# A nanobody against a predicted transcriptional regulator from Rhodospirillales

The surface this nanobody covers is mostly helical. It takes in an alanine-rich stretch near the target's C-terminus and, alongside it, the end of an earlier helix and the loop that follows. The target is a predicted transcriptional regulator from Rhodospirillales, and the sequence used may be just one domain of it.

Target sequence: MLETFETVAKAVADPTRIRILKVLEGGELCVCQITAVLDLAPATVSKHLAALKVAGLLQQRRDGKWIYYRLAERDLNPYARAFLALVATALDDDQTIAVDAEALARVSAADLAVLCERARATFVPEEKP

Starting nanobody: EVQLVESGGGLVQPGGSLRLSCAASGGTDSSKVMGWFRQAPGKEREFVAAIVTYRGVAAYADSVKGRFTISADNSKNTAYLQMNSLKPEDTAVYYCAKLPGPPNYDWGQGTLVTVSS

Co-folded model of the target and the binder:
């Protein structure tokens, strides 16, 4: 469908969203982990994740208080399928992707609860008397 | 589930070298990151190195950067940690892991590395 094609094309025409797709090649990640790898504001990352999910490129699941994302595997529209296949073999030499992979290695080792609490602390500035 | 077996530890003099191996077996594993951690007596387990196996991209703790090298052999589902210029401060039990893991990850037995004169 033309509308589905447009939605996929718009979703992938963004370097941050391409970075998210490359990071998720290693498997499912929590939003806090994705945010930590990209080193962007959580609200910005959430908007990108939503756009990718709407385009059929990501699947979401909730496990208690944690929201996880993975590359889509079910009900994959043909355009999303083709783009995910392209991404799997693309950008192997790109330095931004390499930096993200290094961050993924460190973030994957971090305690999820600590990681998410640290992110929340940075959004709630406190003024001391 | 996946079982991880560390090996290659031992006693070595300061300035020496050791090569640790981590062989993964059992189960289907979707994780593409392998890592090494260590724990000295009375200290918390700390990150040493990790590698994104399908890209060959590694990250290191500052304390080991330039001295340790992590690598992977995807055909054997094995990660290696080459440790050069060892110091007494590197004395610890070394553990490998498939990452990301849960907060209470099922660590293996580990392999003891002792660096002393």
């Amino acid at each position: 469908m033309l509308e589905t094609f447009e939605t996929v094309a718009k979703a992938v025409a963004d370097p941050t969203r391409i970075r998210i797709l490359k990071v998720l090649e290693g498997g499912e990640l929590c939003v806090c982990q994705i945010t930590a790898v990209l080193d962007l504001a959580p609200a910005t990352v959430s908007k990108h994740l939503a756009a990718l999910k709407v385009a059929g490129l990501l699947q979401q699941r909730r496990d208690g208080k944690w929201i996880y994302y993975r590359l889509a595997e079910r009900d994959l529209n043909p355009y999303a399928r083709a783009f995910l296949a392209l991404v799997a073999t693309a950008l192997d030499d790109d330095q931004t992707i390499a930096v993200d992979a290094e961050a993924l290695a460190r973030v994957s080792a971090a305690d999820l609860a600590v990681l998410c609490e640290r992110a929340r602390a940075t959004f709630v500035p406190e003024e001391k008397p | 589930e996946v079982q991880l077996v560390e090996s290659g530890g031992g006693l070595v003099q300061p300035g020496g070298s050791l090569r640790l191996s981590c062989a993964a077996s059992g189960g289907t594993d979707s994780s593409k990151v392998m890592g090494w951690f260590r724990q000295a007596p009375g200290k918390e387990r700390e990150f040493v190195a990790a590698i994104v196996t399908y890209r060959g991209v590694a990250a290191y703790a500052d304390s080991v950067k330039g001295r340790f090298t992590i690598s992977a052999d995807n055909s054997k589902n094995t990660a290696y940690l080459q440790m050069n210029s060892l110091k007494p401060e590197d004395t610890a039990v070394y553990y490998c892991a498939k990452l990301p893991g849960p907060p209470n990850y099922d660590w293996g037995q580990g392999t003891l590395v002792t660096v002393s004169s």

Residues are numbered sequentially along each chain, not by an antibody convention. Every structure and every effect on binding described here comes from computation, not experiment.

At the outset, the binder's CDR2 lies across the target from Glu25 and Gly26 to the helical stretch between Ala101 and Arg106. CDR1 and CDR3 meet at the target's Ser108, and the framework residues Phe37 and Phe47 cover its Ala109.

## The CDR1 and CDR3 edges

The first trial is S31R, in CDR1, where the binder's serine only grazes the target's Gly26. The binder bearing S31R is predicted to hold the target far better than the starting design, and it becomes the best design so far. The arginine also just grazes Gly26, so direct contacts do not explain the gain. An attraction to the target's nearby Glu25 is possible, but no salt bridge appears.

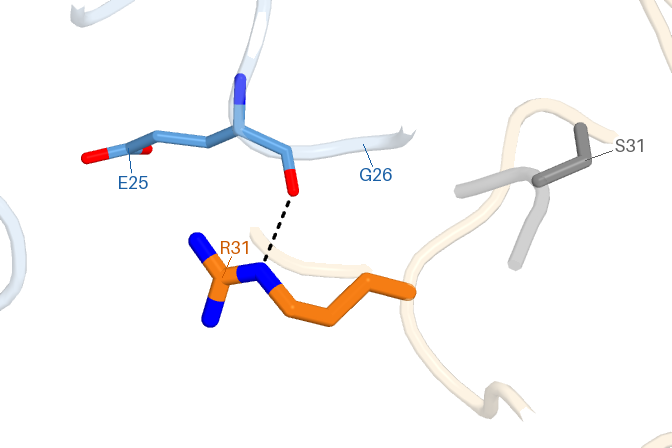
S31R near the target's Glu25 and Gly26, with the old binder laid onto the new pose, the old side chain in gray, the new one in orange and target residues in blue. Only one of the repeated predictions is pictured each time, with dashes for its possible hydrogen bonds; only those that persist from model to model count as bonds in the text.

Next is P103R, at a CDR3 proline that brushes the target's Leu112. After this substitution, the binder is expected to lose affinity relative to the best design so far, so the proline stays. The arginine finds no stable partner, and the loop may be giving up proline's rigidity for nothing in return.

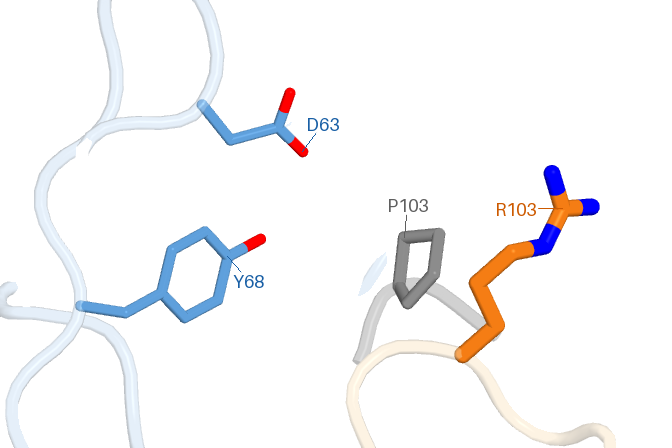
P103R, with the target's Asp63 and Tyr68.

## Around the alanine-rich helix

A50W+P100Q changes two binder residues at once. Ala50 in CDR2 rests against the target's Ala105, and Pro100 in CDR3 against its Leu29 and Ser108. Swapped into the best design so far, the pair severely impairs predicted binding and is dropped. The variant cannot be placed on the target with confidence. Tryptophan could well be too large for a spot where alanine meets alanine, but this trial cannot apportion the blame.

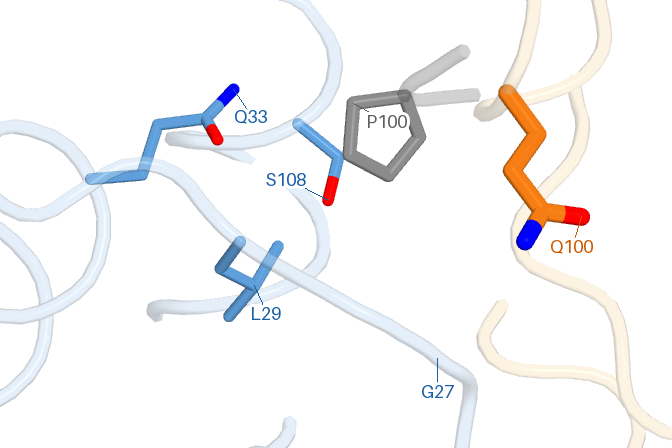
P100Q, with the variant laid onto the earlier design's pose, beside the target's Gly27, Leu29, Gln33 and Ser108.

Y105I replaces a CDR3 tyrosine that hydrogen-bonds to the backbone of the target's Ala109. The prediction points to a worse binder, and the substitution is set aside. Isoleucine cannot make that bond with its side chain and keeps no consistent contact, so the loss may reflect the missing bond or a poor fit for a greasy side chain here.

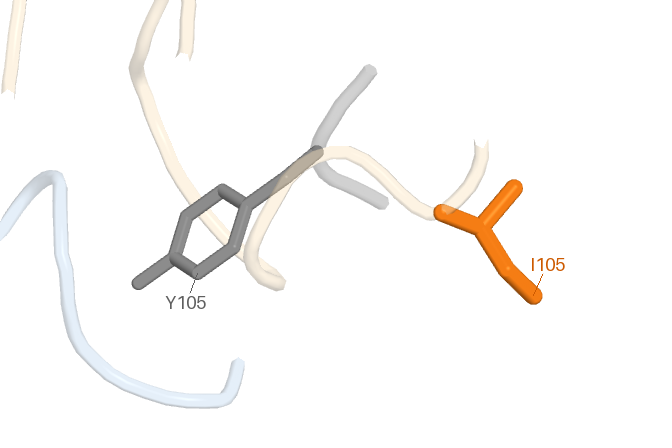
Y105I, with the old binder laid onto the new pose and no target residue close enough to draw.

V33D alters a CDR1 valine that sits against the target's Leu104 and Ser108. The binder bearing V33D is modelled as holding the target far worse than the best design so far, and valine is kept. The aspartate makes no lasting contact. Although similar in size, it is probably too costly to strip of water beside a leucine.

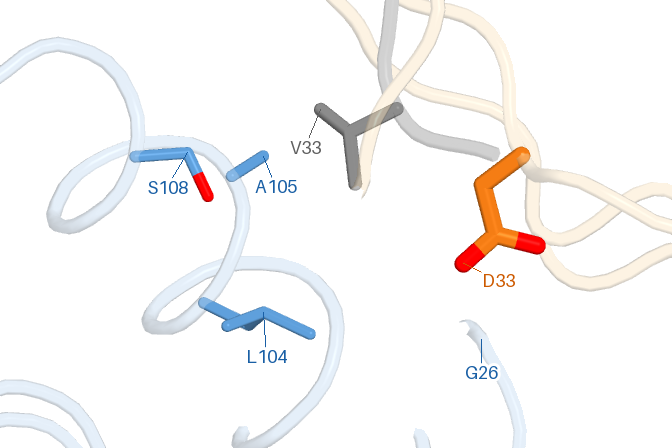
V33D, with the target's Gly26, Leu104, Ala105 and Ser108.

## The CDR2 contact surface

R55L+P103R combines a CDR2 substitution with one we have already seen. The binder's Arg55 forms salt bridges with the target's Glu25 and Asp92 but also lies close to its like-charged Lys22, while Pro103 still brushes the target's Leu112. The pair brings a predicted gain in affinity over the best design so far, and both substitutions are carried forward.

Leu55 now nestles against the target's Asp92, Ile97 and Ala101, and the neighboring binder residue Tyr54 gains a hydrogen bond to the backbone of the target's Val23. Arg103 ends up near the target's Arg61, hardly a favorable pairing. This variant differs from the earlier P103R variant only by R55L, which points to the leucine as the source of the gain. Nonpolar packing and relief from Lys22 apparently outweigh the lost salt bridges.

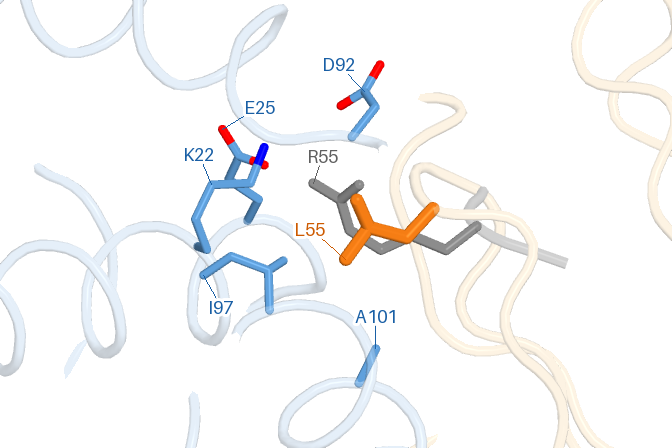
R55L, with the target's Lys22, Glu25, Asp92, Ile97 and Ala101.

V57H follows, at a CDR2 valine lying against the target's Ala101 and Glu102. Swapped into the best design so far, it weakens computed binding and is not kept. The histidine touches Ala98 and Ala101 instead. Elsewhere, the binder's Ala59 reaches the target's Ala105 and Tyr105 bonds to the backbone of Ala109, while Pro100 loses Ser108. The larger, more polar ring may be nudging the binder out of its preferred seat.

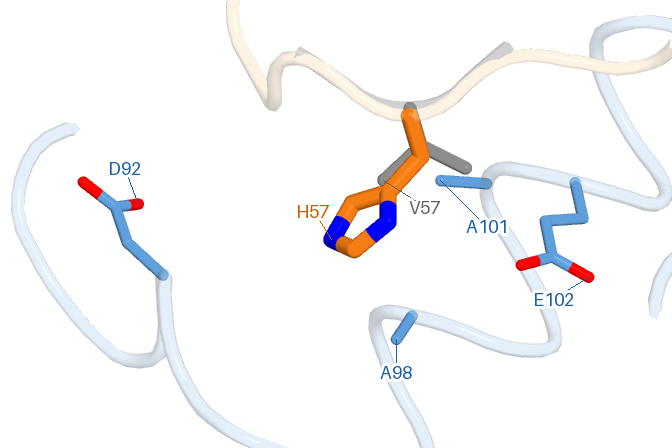
V57H, with the target's Asp92, Ala98, Ala101 and Glu102.

A59D puts an acid where the binder's alanine rests against the target's Arg106. The result is probably a far worse binder, so alanine stays. The model gives no reliable placement for the variant. One might have hoped for a salt bridge, but the site may be too tight for a carboxylate, and the target's Glu102 is close enough that it could repel one.

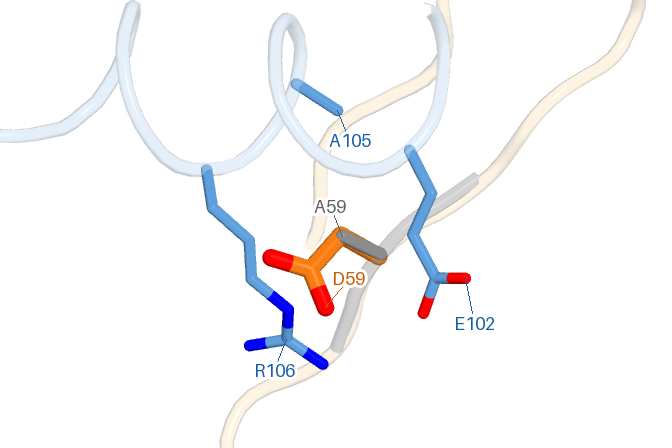
A59D, with the variant laid onto the earlier design's pose, beside the target's Glu102, Ala105 and Arg106.

## CDR3 and the neighboring CDR1

L99G removes the CDR3 side chain that covers the target's Ser108 and Ala109. The binder bearing L99G is predicted to attach far less well than the best design so far, and it is discarded. Its position on the target becomes uncertain. Glycine presumably leaves a gap over the helix and loosens the base of the loop.

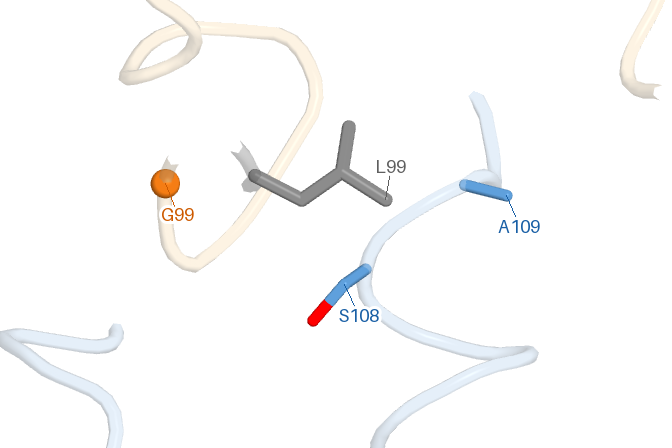
L99G, with the target's Ser108 and Ala109.

R103K exchanges one positive residue for another where the binder's arginine lies near the target's Arg61. Predicted affinity is about level with the best design so far, and arginine is retained. The lysine holds no regular contact, which suggests that neither side chain contributes much directly.

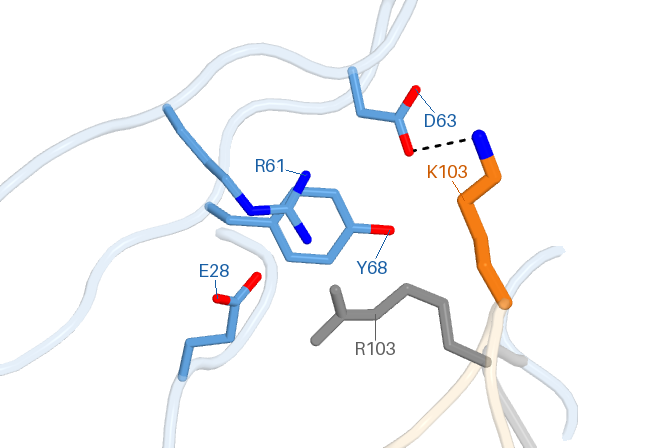
R103K, with the target's Glu28, Arg61, Asp63 and Tyr68.

R31L returns to CDR1, where the arginine now lightly touches the target's Glu25, Gly26 and Ala88. Swapped in, it sharply impairs modelled binding, so Arg31 stays. The leucine does not engage the target; the binder's Lys32 settles against the target's Gly26, and Leu55 loses Ala101. With both serine and leucine faring much worse, arginine's reach or charge seems to matter, though such light contacts cannot account for the size of the effect.

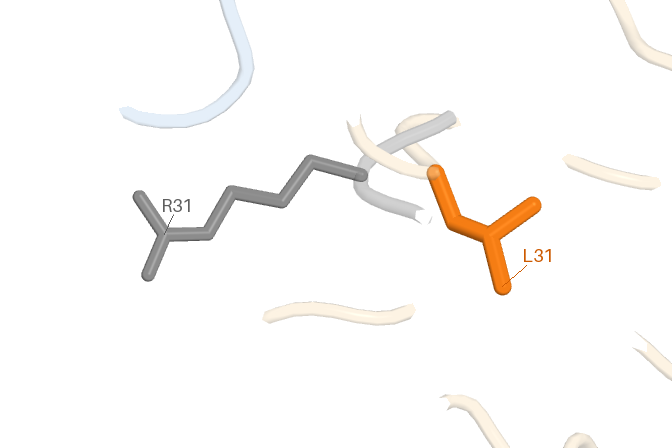
R31L, with the old binder laid onto the new pose and no target residue close enough to draw.

L99I swaps the leucine over the target's Ser108 and Ala109 for its isomer. This is predicted to be a far worse binder, and leucine is kept. Isoleucine holds on to Ser108 but loses Ala109. The binder's Tyr54 also loses its bond to the target's Val23 and Pro100 its contact with Ser108, although Tyr105 picks up a bond to the Ser108 backbone. Taken with the glycine result, this suggests that the site needs leucine's shape, which branches farther from the backbone.

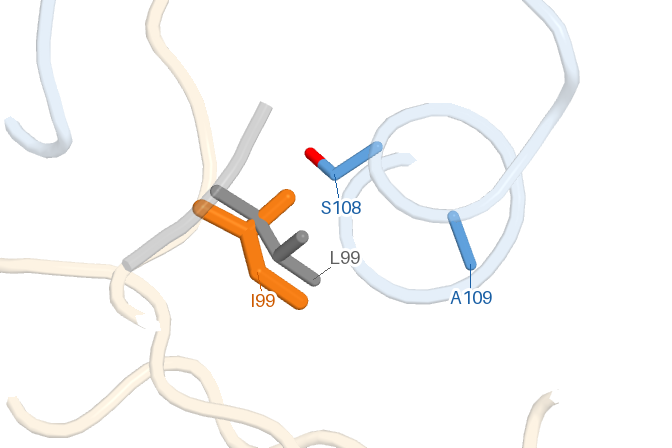
L99I, with the target's Ser108 and Ala109.

## The loop periphery

Y105R revisits the CDR3 tyrosine, which in the current design has no persistent contact with the target. The binder bearing Y105R is predicted to bind better than the best design so far and takes its place. The arginine has no persistent contact either, so the interface offers no explanation. Isoleucine was tried in an earlier background, but the contrast may mean that this position prefers a polar side chain.

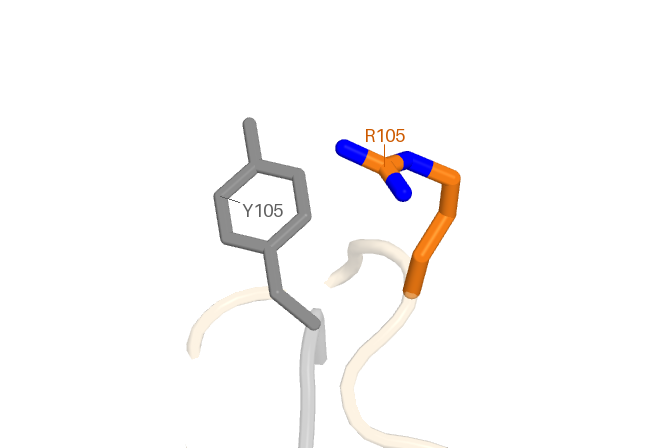
Y105R, with no target residue close enough to draw.

P100D replaces the CDR3 proline that rests against the target's Leu29. Computed affinity is roughly unchanged from the best design so far, and proline remains. The aspartate just skims the target's Gly26. The binder's Lys32 and Pro102 gain contacts with the target's Gly26 and Tyr68 respectively, while Leu55 loses Ala101, so gains and losses may cancel. This tolerance makes A50W the likelier culprit in the earlier pair, without proving it.

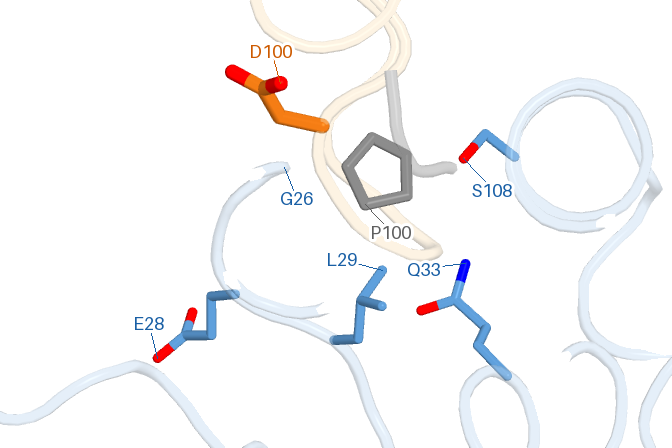
P100D, with the target's Gly26, Glu28, Leu29, Gln33 and Ser108.

D29S changes a CDR1 aspartate that has no regular target partner. Swapped into the best design so far, it does not appreciably alter predicted binding and is not adopted. The serine is equally unengaged. The binder's Arg31 gains a hydrogen bond to the backbone of the target's Ala88 but also approaches its Lys22, and the two effects may offset each other.

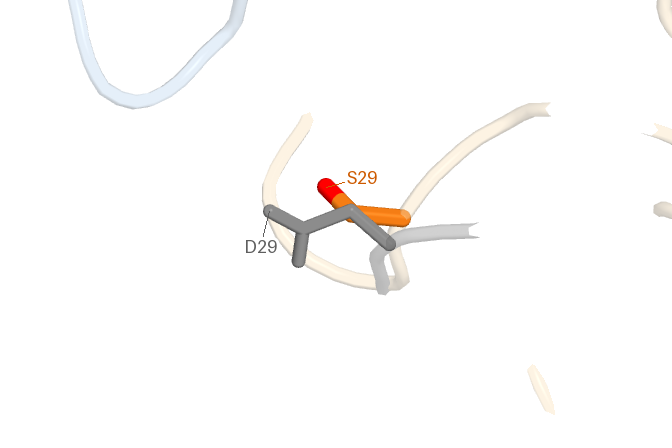
D29S, with no target residue close enough to draw.

## What the target wants from a binder

The best design overall is S31R+R55L+P103R+Y105R. Its interface is modelled with confidence, and it is predicted to bind far better than the starting nanobody.

Final nanobody: EVQLVESGGGLVQPGGSLRLSCAASGGTDSRKVMGWFRQAPGKEREFVAAIVTYLGVAAYADSVKGRFTISADNSKNTAYLQMNSLKPEDTAVYYCAKLPGPRNRDWGQGTLVTVSS

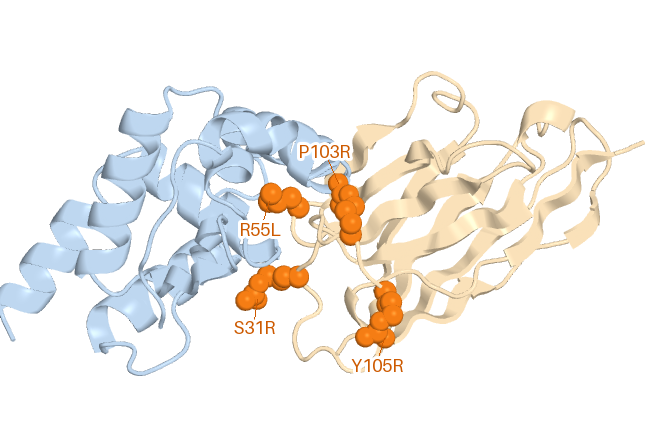
The whole final complex, with the target in pale blue, the binder in pale orange and the side chains that differ from the start as orange spheres.

The predictions favor a closely fitted, nonpolar surface over the target's alanine-rich helix. On the binder, that means valine at 33 against Leu104, valine at 57 against Ala101 and Glu102, alanine at 59 against Arg106, and specifically leucine at 99 over Ser108 and Ala109. At binder position 55, leucine reaching toward Ile97 is preferred to a salt-bridging arginine.

The binder's Ala50 probably needs to stay small. Phe37, Phe47 and Val52 complete the packing, Tyr54 hydrogen-bonds to the target backbone at Lys22, Val23 and Gly26, and the backbone of Tyr60 bonds to the target's Arg106, although none of these five was varied.

At the rim, the predictions favor arginine at binder positions 31 and 105, for reasons the contacts leave open, and tolerate the swaps S29 for Asp29, aspartate for Pro100 and lysine for Arg103. They argue against acids at 33 or 59, histidine at 57, shrinking or reshaping Leu99, and aliphatic side chains at 31 or 105.